How can a binder grip a surface where oily side chains lie beside charged ones, and helices give way to a polar strand? Covering nonpolar surface generally pays, but taking water away from a polar group has a cost unless a new partner is supplied. That was the problem posed by our target, a bacterial toxin of the RelE/ParE family, from a type II toxin-antitoxin system.

The target sequence was: MTEYSITFARSARKELEALDAKIVNKIFPKIESLSGNSRPHNCIKLQDSRNLWRMRVGNYRVIYTINDSTRLIDIIAVRHRRDAYK

The starting binder, a nanobody of 126 residues, was: QVQLVESGGGLVQPGGSLRLSCAASGFSWVYFLIYYLGWFRQAPGQGLEAVAAISGVGGRTYYADSVKGRFTISRDNSKNTLYLQMNSLRAEDTAVYYCAAARTNRAITSGNADYWGQGTLVTVSS

Predicted structure:
Amino acid sequence: MTEYSITFARSARKELEALDAKIVNKIFPKIESLSGNSRPHNCIKLQDSRNLWRMRVGNYRVIYTINDSTRLIDIIAVRHRRDAYK
Amino acid sequence: QVQLVESGGGLVQPGGSLRLSCAASGFSWVYFLIYYLGWFRQAPGQGLEAVAAISGVGGRTYYADSVKGRFTISRDNSKNTLYLQMNSLRAEDTAVYYCAAARTNRAITSGNADYWGQGTLVTVSS
């Protein structure tokens, strides 16, 4: 199976719940598309020890991990670009 | 206290149509989006069969080969509701239909769902 499974960390779930529904509806389809393309053109690998990836969606950044051996993506955070590296 | 409740089953003639609904409660609106939703069916004396599945915003769908082109899965996240439109029904579609929710595409297609409904009977008979 080439499709990745996507899970959400508790922190990411809380951050999504705090966002306006219109914003969530713009972000969530991009998160879902990661299952078919874990490293889209609008993502970068963050230069830290946690092996994190960041995808840009408008003014928001989605932080996630990729485990290729289990084909699992874990969404860690969804933050405004001002707060993405805090 | 998540609950899934199916409705819309009944008796229908071959070639007919039915629309099943599954009402979800106990989810926050974001948690409903996180879940993949699916329909399973079980004919008397048979194992559970995955029928269709759909991602949180509906961008990805899966159908069993036996129902492709005849059944359409959809979800209305504003109403926390999952649907299965069943057209061109056949006697072989007779089964109890269950809705289910799981956190991953792999879990929903394999029947390892976190939540299950009670089932609704669909009978296709002349």
């Amino acid at each position: 199976m080439t499709e990745y499974s996507i899970t959400f960390a508790r922190s990411a779930r809380k951050e999504l719940e705090a966002l306006d529904a219109k914003i969530v509806n713009k972000i969530f389809p991009k998160i879902e598309s990661l299952s078919g393309n874990s490293r889209p053109h609008n993502c970068i690998k963050l230069q830290d020890s946690r092996n994190l990836w960041r995808m840009r969606v408008g003014n928001y950044r989605v932080i996630y991990t990729i485990n290729d051996s289990t084909r699992l993506i874990d969404i860690i955070a969804v933050r405004h670009r001002r707060d993405a590296y805090k | 206290q998540v609950q899934l409740v199916e409705s819309g089953g009944g008796l229908v003639q071959p070639g007919g149509s039915l629309r099943l609904s599954c009402a979800a409660s106990g989810f926050s609106w974001v948690y409903f989006l996180i879940y993949y939703l699916g329909w399973f069916r079980q004919a008397p004396g048979q194992g559970l069969e995955a029928v269709a599945a759909i991602s949180g915003v509906g961008g990805r769908t899966y159908y069993a080969d036996s129902v492709k082109g005849r059944f359409t899965i959809s979800r209305d996240n504003s109403k926390n509701t999952l649907y299965l439109q069943m057209n061109s029904l056949r006697a072989e579609d007779t089964a109890v239909y269950y809705c289910a929710a799981a956190r991953t595409n792999r879990a929903i297609t394999s029947g390892n769902a976190d939540y299950w409904g009670q089932g609704t009977l669909v009978t296709v008979s002349s």

Every structure here was predicted, and every binding outcome was computed from those structures rather than measured. Numbering runs sequentially along each chain, without an antibody scheme. Each trial altered the best design so far, which I will call the incumbent.

The first trial combined Leu33 to Asn in the binder's CDR1 loop with Thr104 to Val in CDR3. The leucine had rested against target Phe28, the threonine against target Ser5. Predicted binding after these substitutions was reduced. The variant could not be placed reliably. A polar amide may have suited the phenyl ring poorly, but the two effects could not be separated.

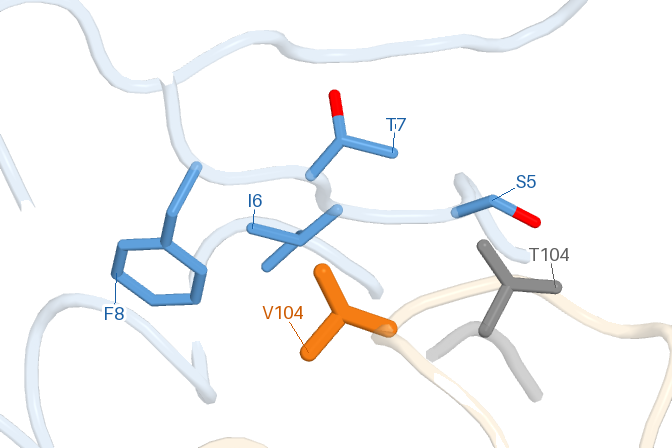
Thr104 to Val, overlaid on the earlier pose, with the old side chain gray, the new one orange, and target Ser5 through Phe8 blue. In every panel, a dashed line is a polar contact in that particular model; a bond that most other predictions lack is treated as absent in the text.

The second trial changed Gly56 to Tyr in CDR2, where the backbone had hydrogen-bonded to target Glu32. This variant's predicted affinity was lower than the incumbent's. No trustworthy pose emerged; perhaps the loop needed glycine's small size or flexibility.

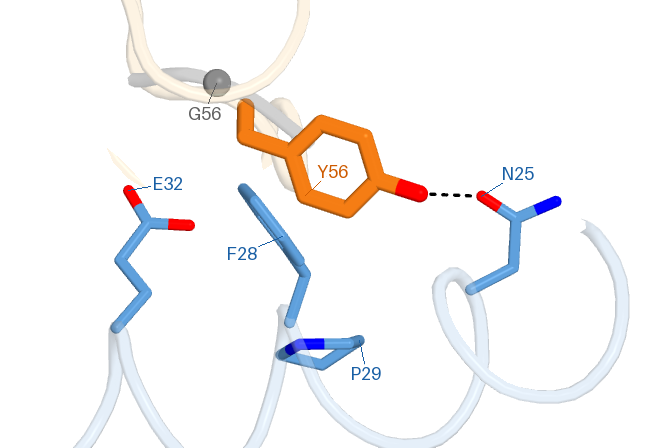
Gly56 to Tyr, with target Phe28, Pro29 and Glu32.

Next came Arg60 to Ser, also in CDR2. The arginine had lain against target Glu3, forming a salt bridge, and hydrogen-bonded to target Ser35. With serine present, the binder's hold was expected to stay about the same, and the incumbent remained. Serine made no steady contact, so arginine's polar bonds may have only just repaid the cost of displacing water.

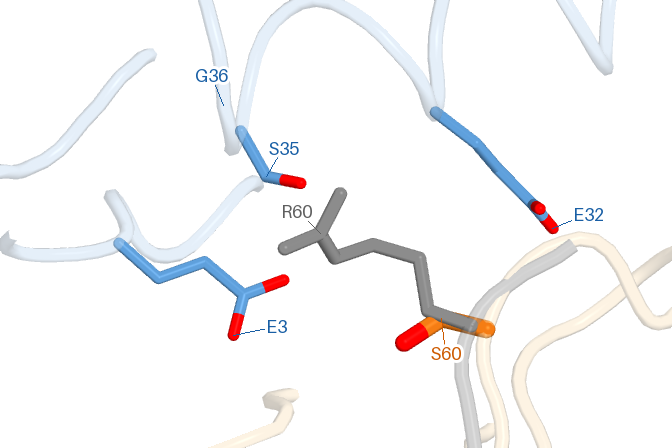
Arg60 to Ser, with target Glu3 and Ser35.

The fourth trial paired Tyr31 to Glu in CDR1 with Asn105 to Leu in CDR3. The tyrosine had leaned on target Arg13, and the asparagine had hydrogen-bonded to target Glu3 and Ser5. What this pair did to predicted binding was improve it, and both substitutions entered the incumbent. Yet Glu31 only grazed target Glu17, Leu105 hardly reached Glu3, and binder Arg106 lost its hydrogen bond to the backbone of target Thr70. Those contacts did not explain the gain, though a negative charge near Arg13 may have helped.

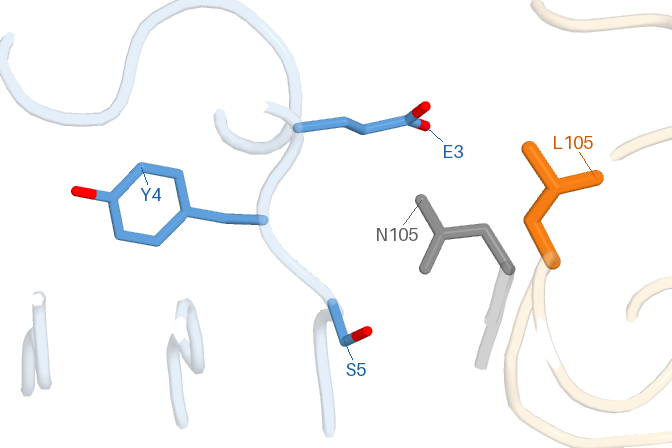
Asn105 to Leu, with target Glu3, Tyr4 and Ser5.

The fifth trial changed Arg60 to Phe, again replacing the partner of target Glu3 and Ser35. Through this substitution the modelled affinity rose, and Phe60 was carried forward. The ring lay against Glu3, and the backbone of binder Gly59 gained a hydrogen bond to target Glu32. Phenylalanine may have covered the carbon portion of Glu3 while letting the loop settle.

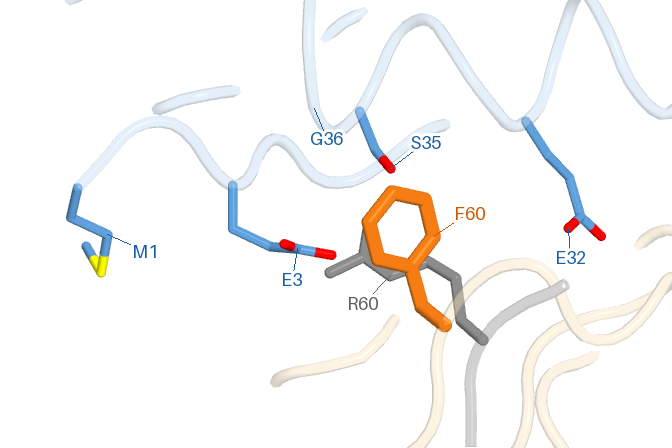
Arg60 to Phe, with target Glu3, Glu32 and Ser35.

The sixth trial joined Ser55 to Asp with Phe60 to Arg, both in CDR2. The serine had hydrogen-bonded to target Glu32, while the ring touched target Glu3. The pair, compared with the incumbent, was predicted to reduce affinity greatly. There was no dependable pose. Undoing Phe60 presumably cost something, and aspartate may have added repulsion with Glu32.

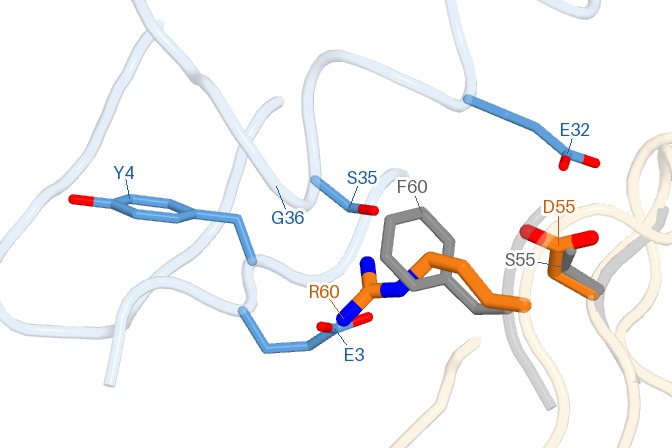
Ser55 to Asp and Phe60 to Arg, overlaid on the earlier pose, with target Glu3 and Glu32.

Back in CDR1, Leu33 to Gly replaced the side chain that met target Phe28. Computed binding after this substitution was sharply reduced. The model found no convincing placement, and the likely cause was lost nonpolar packing, possibly with a floppier loop.

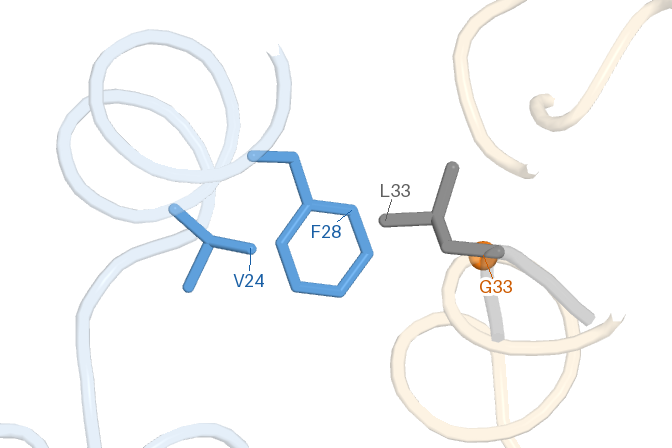
Leu33 to Gly, with target Val24 and Phe28.

The eighth trial changed Val57 to Arg in CDR2. Valine had nestled against target Phe28, Pro29 and Glu32, with a backbone hydrogen bond to that glutamate. The variant's predicted affinity was far lower than the incumbent's. Arginine kept the Phe28 and Glu32 contacts and added a hydrogen bond to target Asn25, but lost Pro29. One extra bond apparently could not pay for putting a long, charged chain on a largely nonpolar patch.

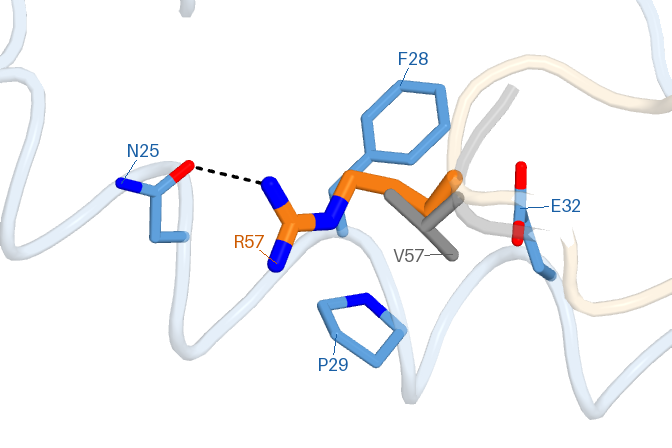
Val57 to Arg, with target Asn25, Phe28, Pro29 and Glu32.

Then came Val30 to Gln, at a CDR1 position that had touched target Leu16 and Glu17. With glutamine present, the binder's hold was expected to loosen greatly. Its contacts remained uncertain, but a longer, polar side chain probably fitted badly against the leucine.

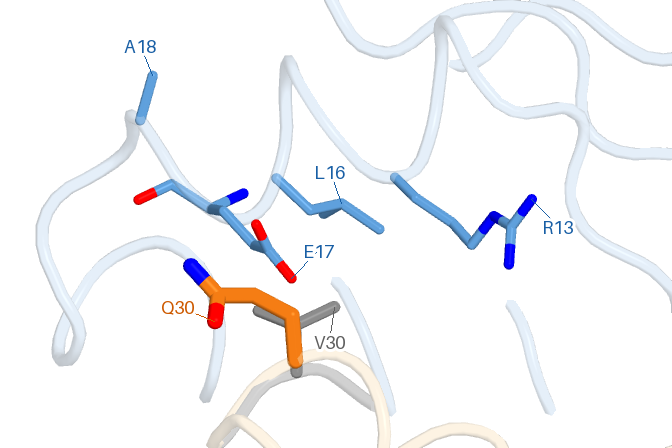
Val30 to Gln, overlaid on the earlier pose, with target Leu16 and Glu17.

The tenth trial changed Gly59 to Asn, where the CDR2 backbone bonded to target Glu32. What this did to predicted binding was essentially nothing, so glycine stayed. Asparagine kept that bond, leaned on Glu32 and hydrogen-bonded to the backbone of target Pro29. The added contacts may have been offset by the cost of ordering and dehydrating the amide.

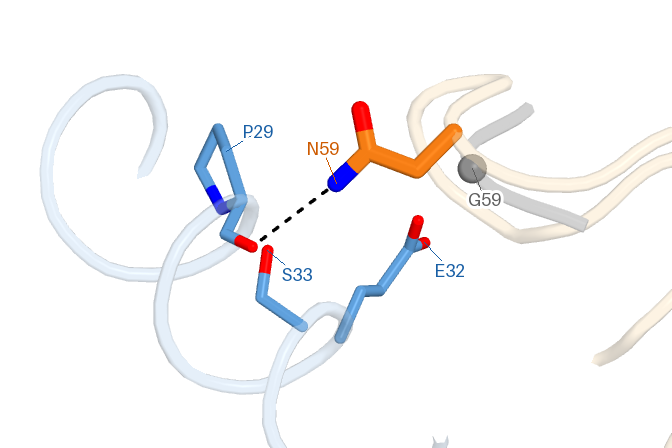
Gly59 to Asn, with target Pro29, Glu32 and Ser33.

Ser28 to Thr altered the CDR1 residue that hydrogen-bonded to target Glu17. Through this substitution the computed affinity held steady, and the incumbent was retained. Threonine made the same bond, and binder Arg106 regained its link to target Thr70. Either small hydroxyl side chain seemed to serve.

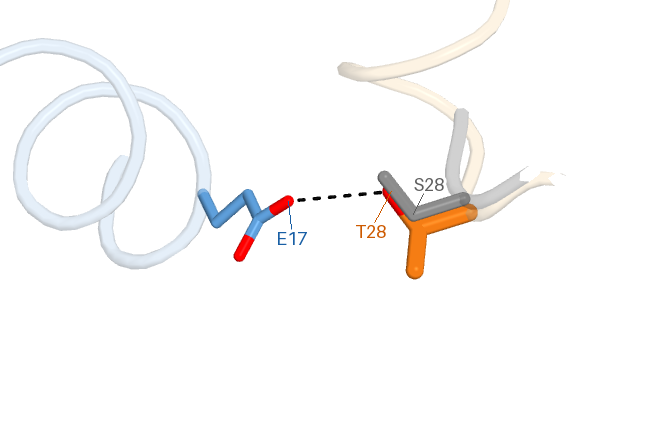
Ser28 to Thr, with target Glu17.

The twelfth trial combined Trp29 to Met and Val30 to His in CDR1. Tryptophan had covered target Ala21 and Val24, and valine target Leu16 and Glu17. Together, compared with the incumbent, they were predicted to reduce affinity severely. No reliable pose was found. Losing the broad indole or crowding in a polar ring could each have spoiled the packing.

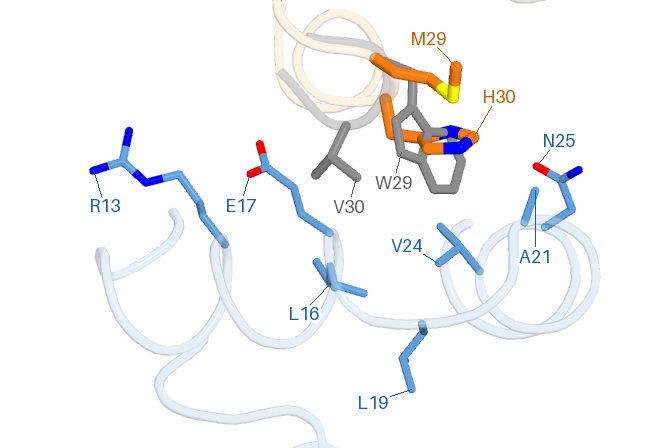
Trp29 to Met and Val30 to His, overlaid on the earlier pose, with target Leu16, Glu17, Ala21 and Val24.

Ser55 to Lys then put a positive charge in place of the hydroxyl that bonded to target Glu32. Modelled binding after this substitution was much reduced. The complex could not be placed with confidence. An opposite charge was evidently not enough, perhaps because there was room only for a short side chain.

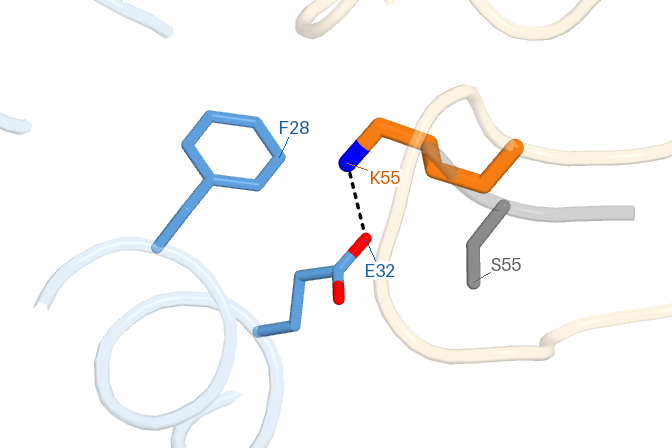
Ser55 to Lys, with target Phe28 and Glu32.

The fourteenth trial, Ser55 to Thr, added a methyl group to that same partner of target Glu32. This variant's predicted affinity was lower than the incumbent's. The hydrogen bond survived, suggesting that the branch crowded the site or disturbed the loop, a reading consistent with the larger replacements tried here.

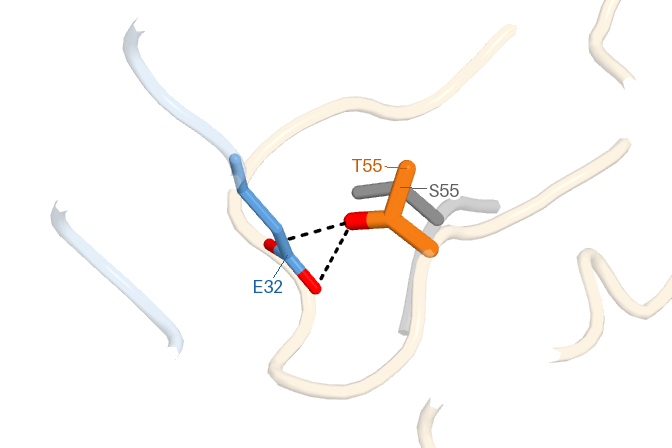
Ser55 to Thr, with target Glu32.

Phe60 to His exchanged the ring on target Glu3 for a smaller, more polar one. With histidine present, the hold was expected to loosen. It rested against target Glu32 instead. Since arginine and serine had performed alike, the advantage of phenylalanine may have lain in its nonpolar surface.

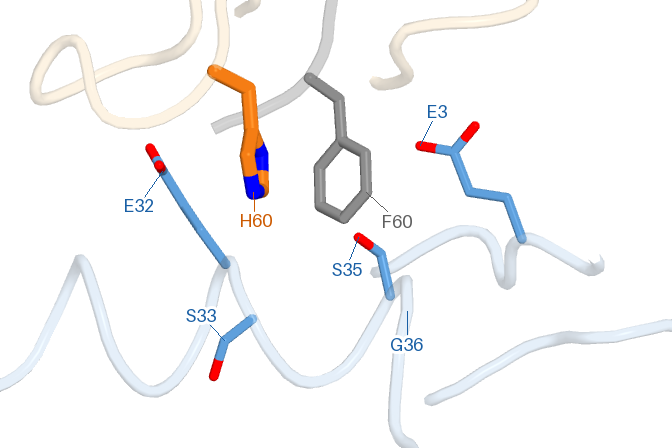
Phe60 to His, with target Glu3, Glu32 and Ser35.

The sixteenth trial, Leu33 to Val, returned to the CDR1 contact with target Phe28. What it did to predicted binding was reduce it steeply. Valine still touched the ring, but with one carbon fewer it probably filled the space less well.

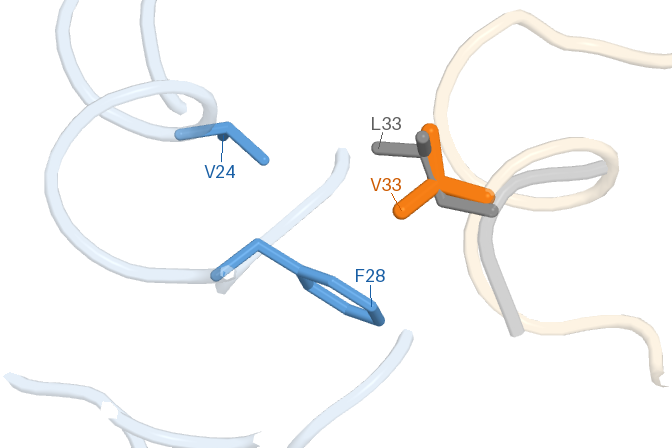
Leu33 to Val, with target Val24 and Phe28.

The next trial paired Ser28 to Tyr with Ile34 to Phe in CDR1. Serine had bonded to target Glu17, and isoleucine had sat among target Phe8, Arg13 and Phe28. Compared with the incumbent, the pair was predicted to reduce affinity greatly. Tyrosine merely brushed Glu17, while phenylalanine kept the old neighbours and also reached target Leu16 and Glu17. The lost hydrogen bond, an overfilled space, or both could have been responsible.

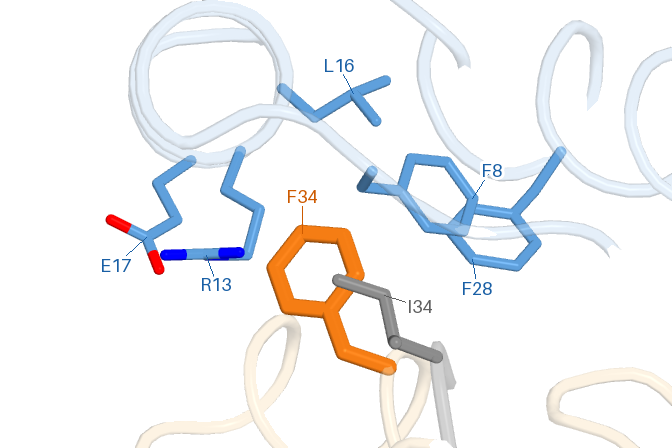
Ile34 to Phe, with target Phe8, Arg13, Leu16, Glu17 and Phe28.

Leu33 to Ile offered target Phe28 an isomer of its existing partner. The variant's computed affinity was lower than the incumbent's, though the loss was smaller than with valine or glycine. Isoleucine still met the ring, so both size and the position of the branch seemed to matter.

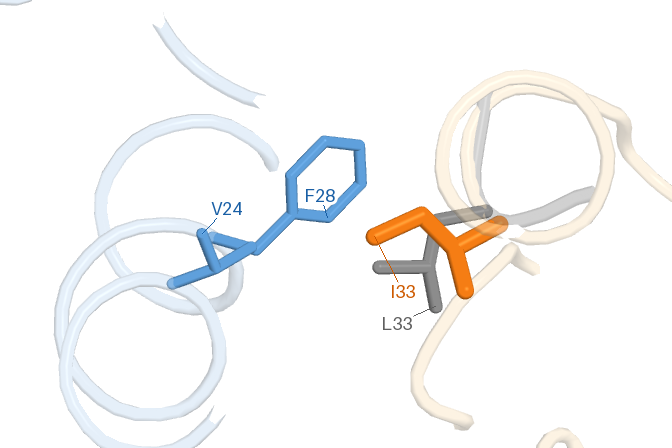
Leu33 to Ile, with target Val24 and Phe28.

The nineteenth trial changed Leu105 to Asn in CDR3, where leucine had only skimmed target Glu3 and Ser5. Through this substitution the predicted affinity rose greatly, and the variant became the incumbent. Asparagine hydrogen-bonded to Ser5 and the backbone of target Tyr4. Binder Arg106 also gained bonds to Ser5 and the backbones of target Thr70 and Arg71. The amide probably suited the polar strand and helped position its neighbour.

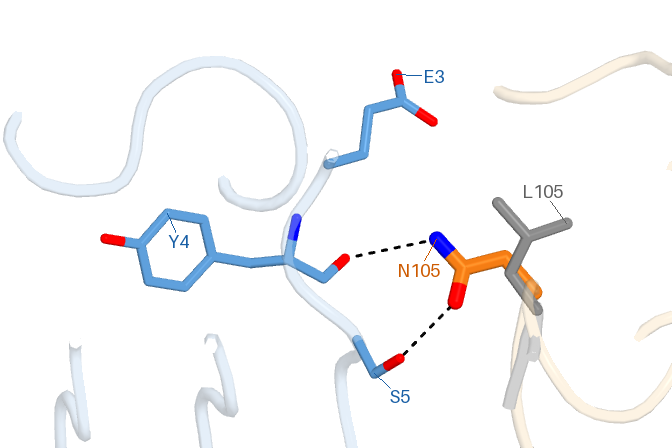
Leu105 to Asn, with target Glu3, Tyr4 and Ser5.

That design was the best overall, with this sequence: QVQLVESGGGLVQPGGSLRLSCAASGFSWVEFLIYYLGWFRQAPGQGLEAVAAISGVGGFTYYADSVKGRFTISRDNSKNTLYLQMNSLRAEDTAVYYCAAARTNRAITSGNADYWGQGTLVTVSS

It was predicted to bind far better than the start, with a confidently modelled interface, and differed only by Tyr31 to Glu and Arg60 to Phe. In this model Glu31 formed a salt bridge with target Arg13, while Phe60 showed no steady contact, leaving its role uncertain. The benefit of restoring Asn105 suggested that Glu31 had driven the fourth trial's gain, although it was never tested alone.

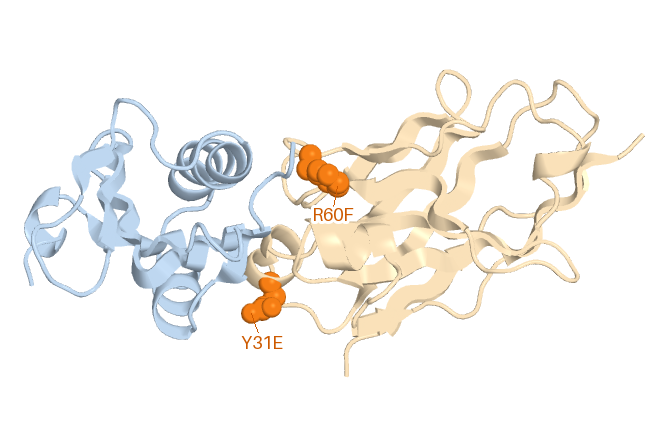
The whole final complex, with the target pale blue, the binder pale orange, and the changed side chains, Glu31 and Phe60, as orange spheres.

So what did this target want from a binder? On its helices, the predictions favored closely fitted nonpolar side chains: binder Leu33 and Val57 against target Phe28, and binder Val30 against target Leu16. Binder Trp29 and Ile34 extended that patch, though each was changed only in a pair. Around it, they favored a small hydroxyl at binder position 28 for target Glu17, probably an acid at 31 for target Arg13, compact Ser55 and Gly56 for target Glu32, and phenylalanine at 60. Binder Asn105 and Arg106 supplied hydrogen bonds to the target's strands and adjoining backbone. The things to avoid, by these predictions, were extra bulk at 55 and 56, long polar side chains at 30 and 57, a shorter or differently branched residue at 33, and leucine in place of the amide at 105.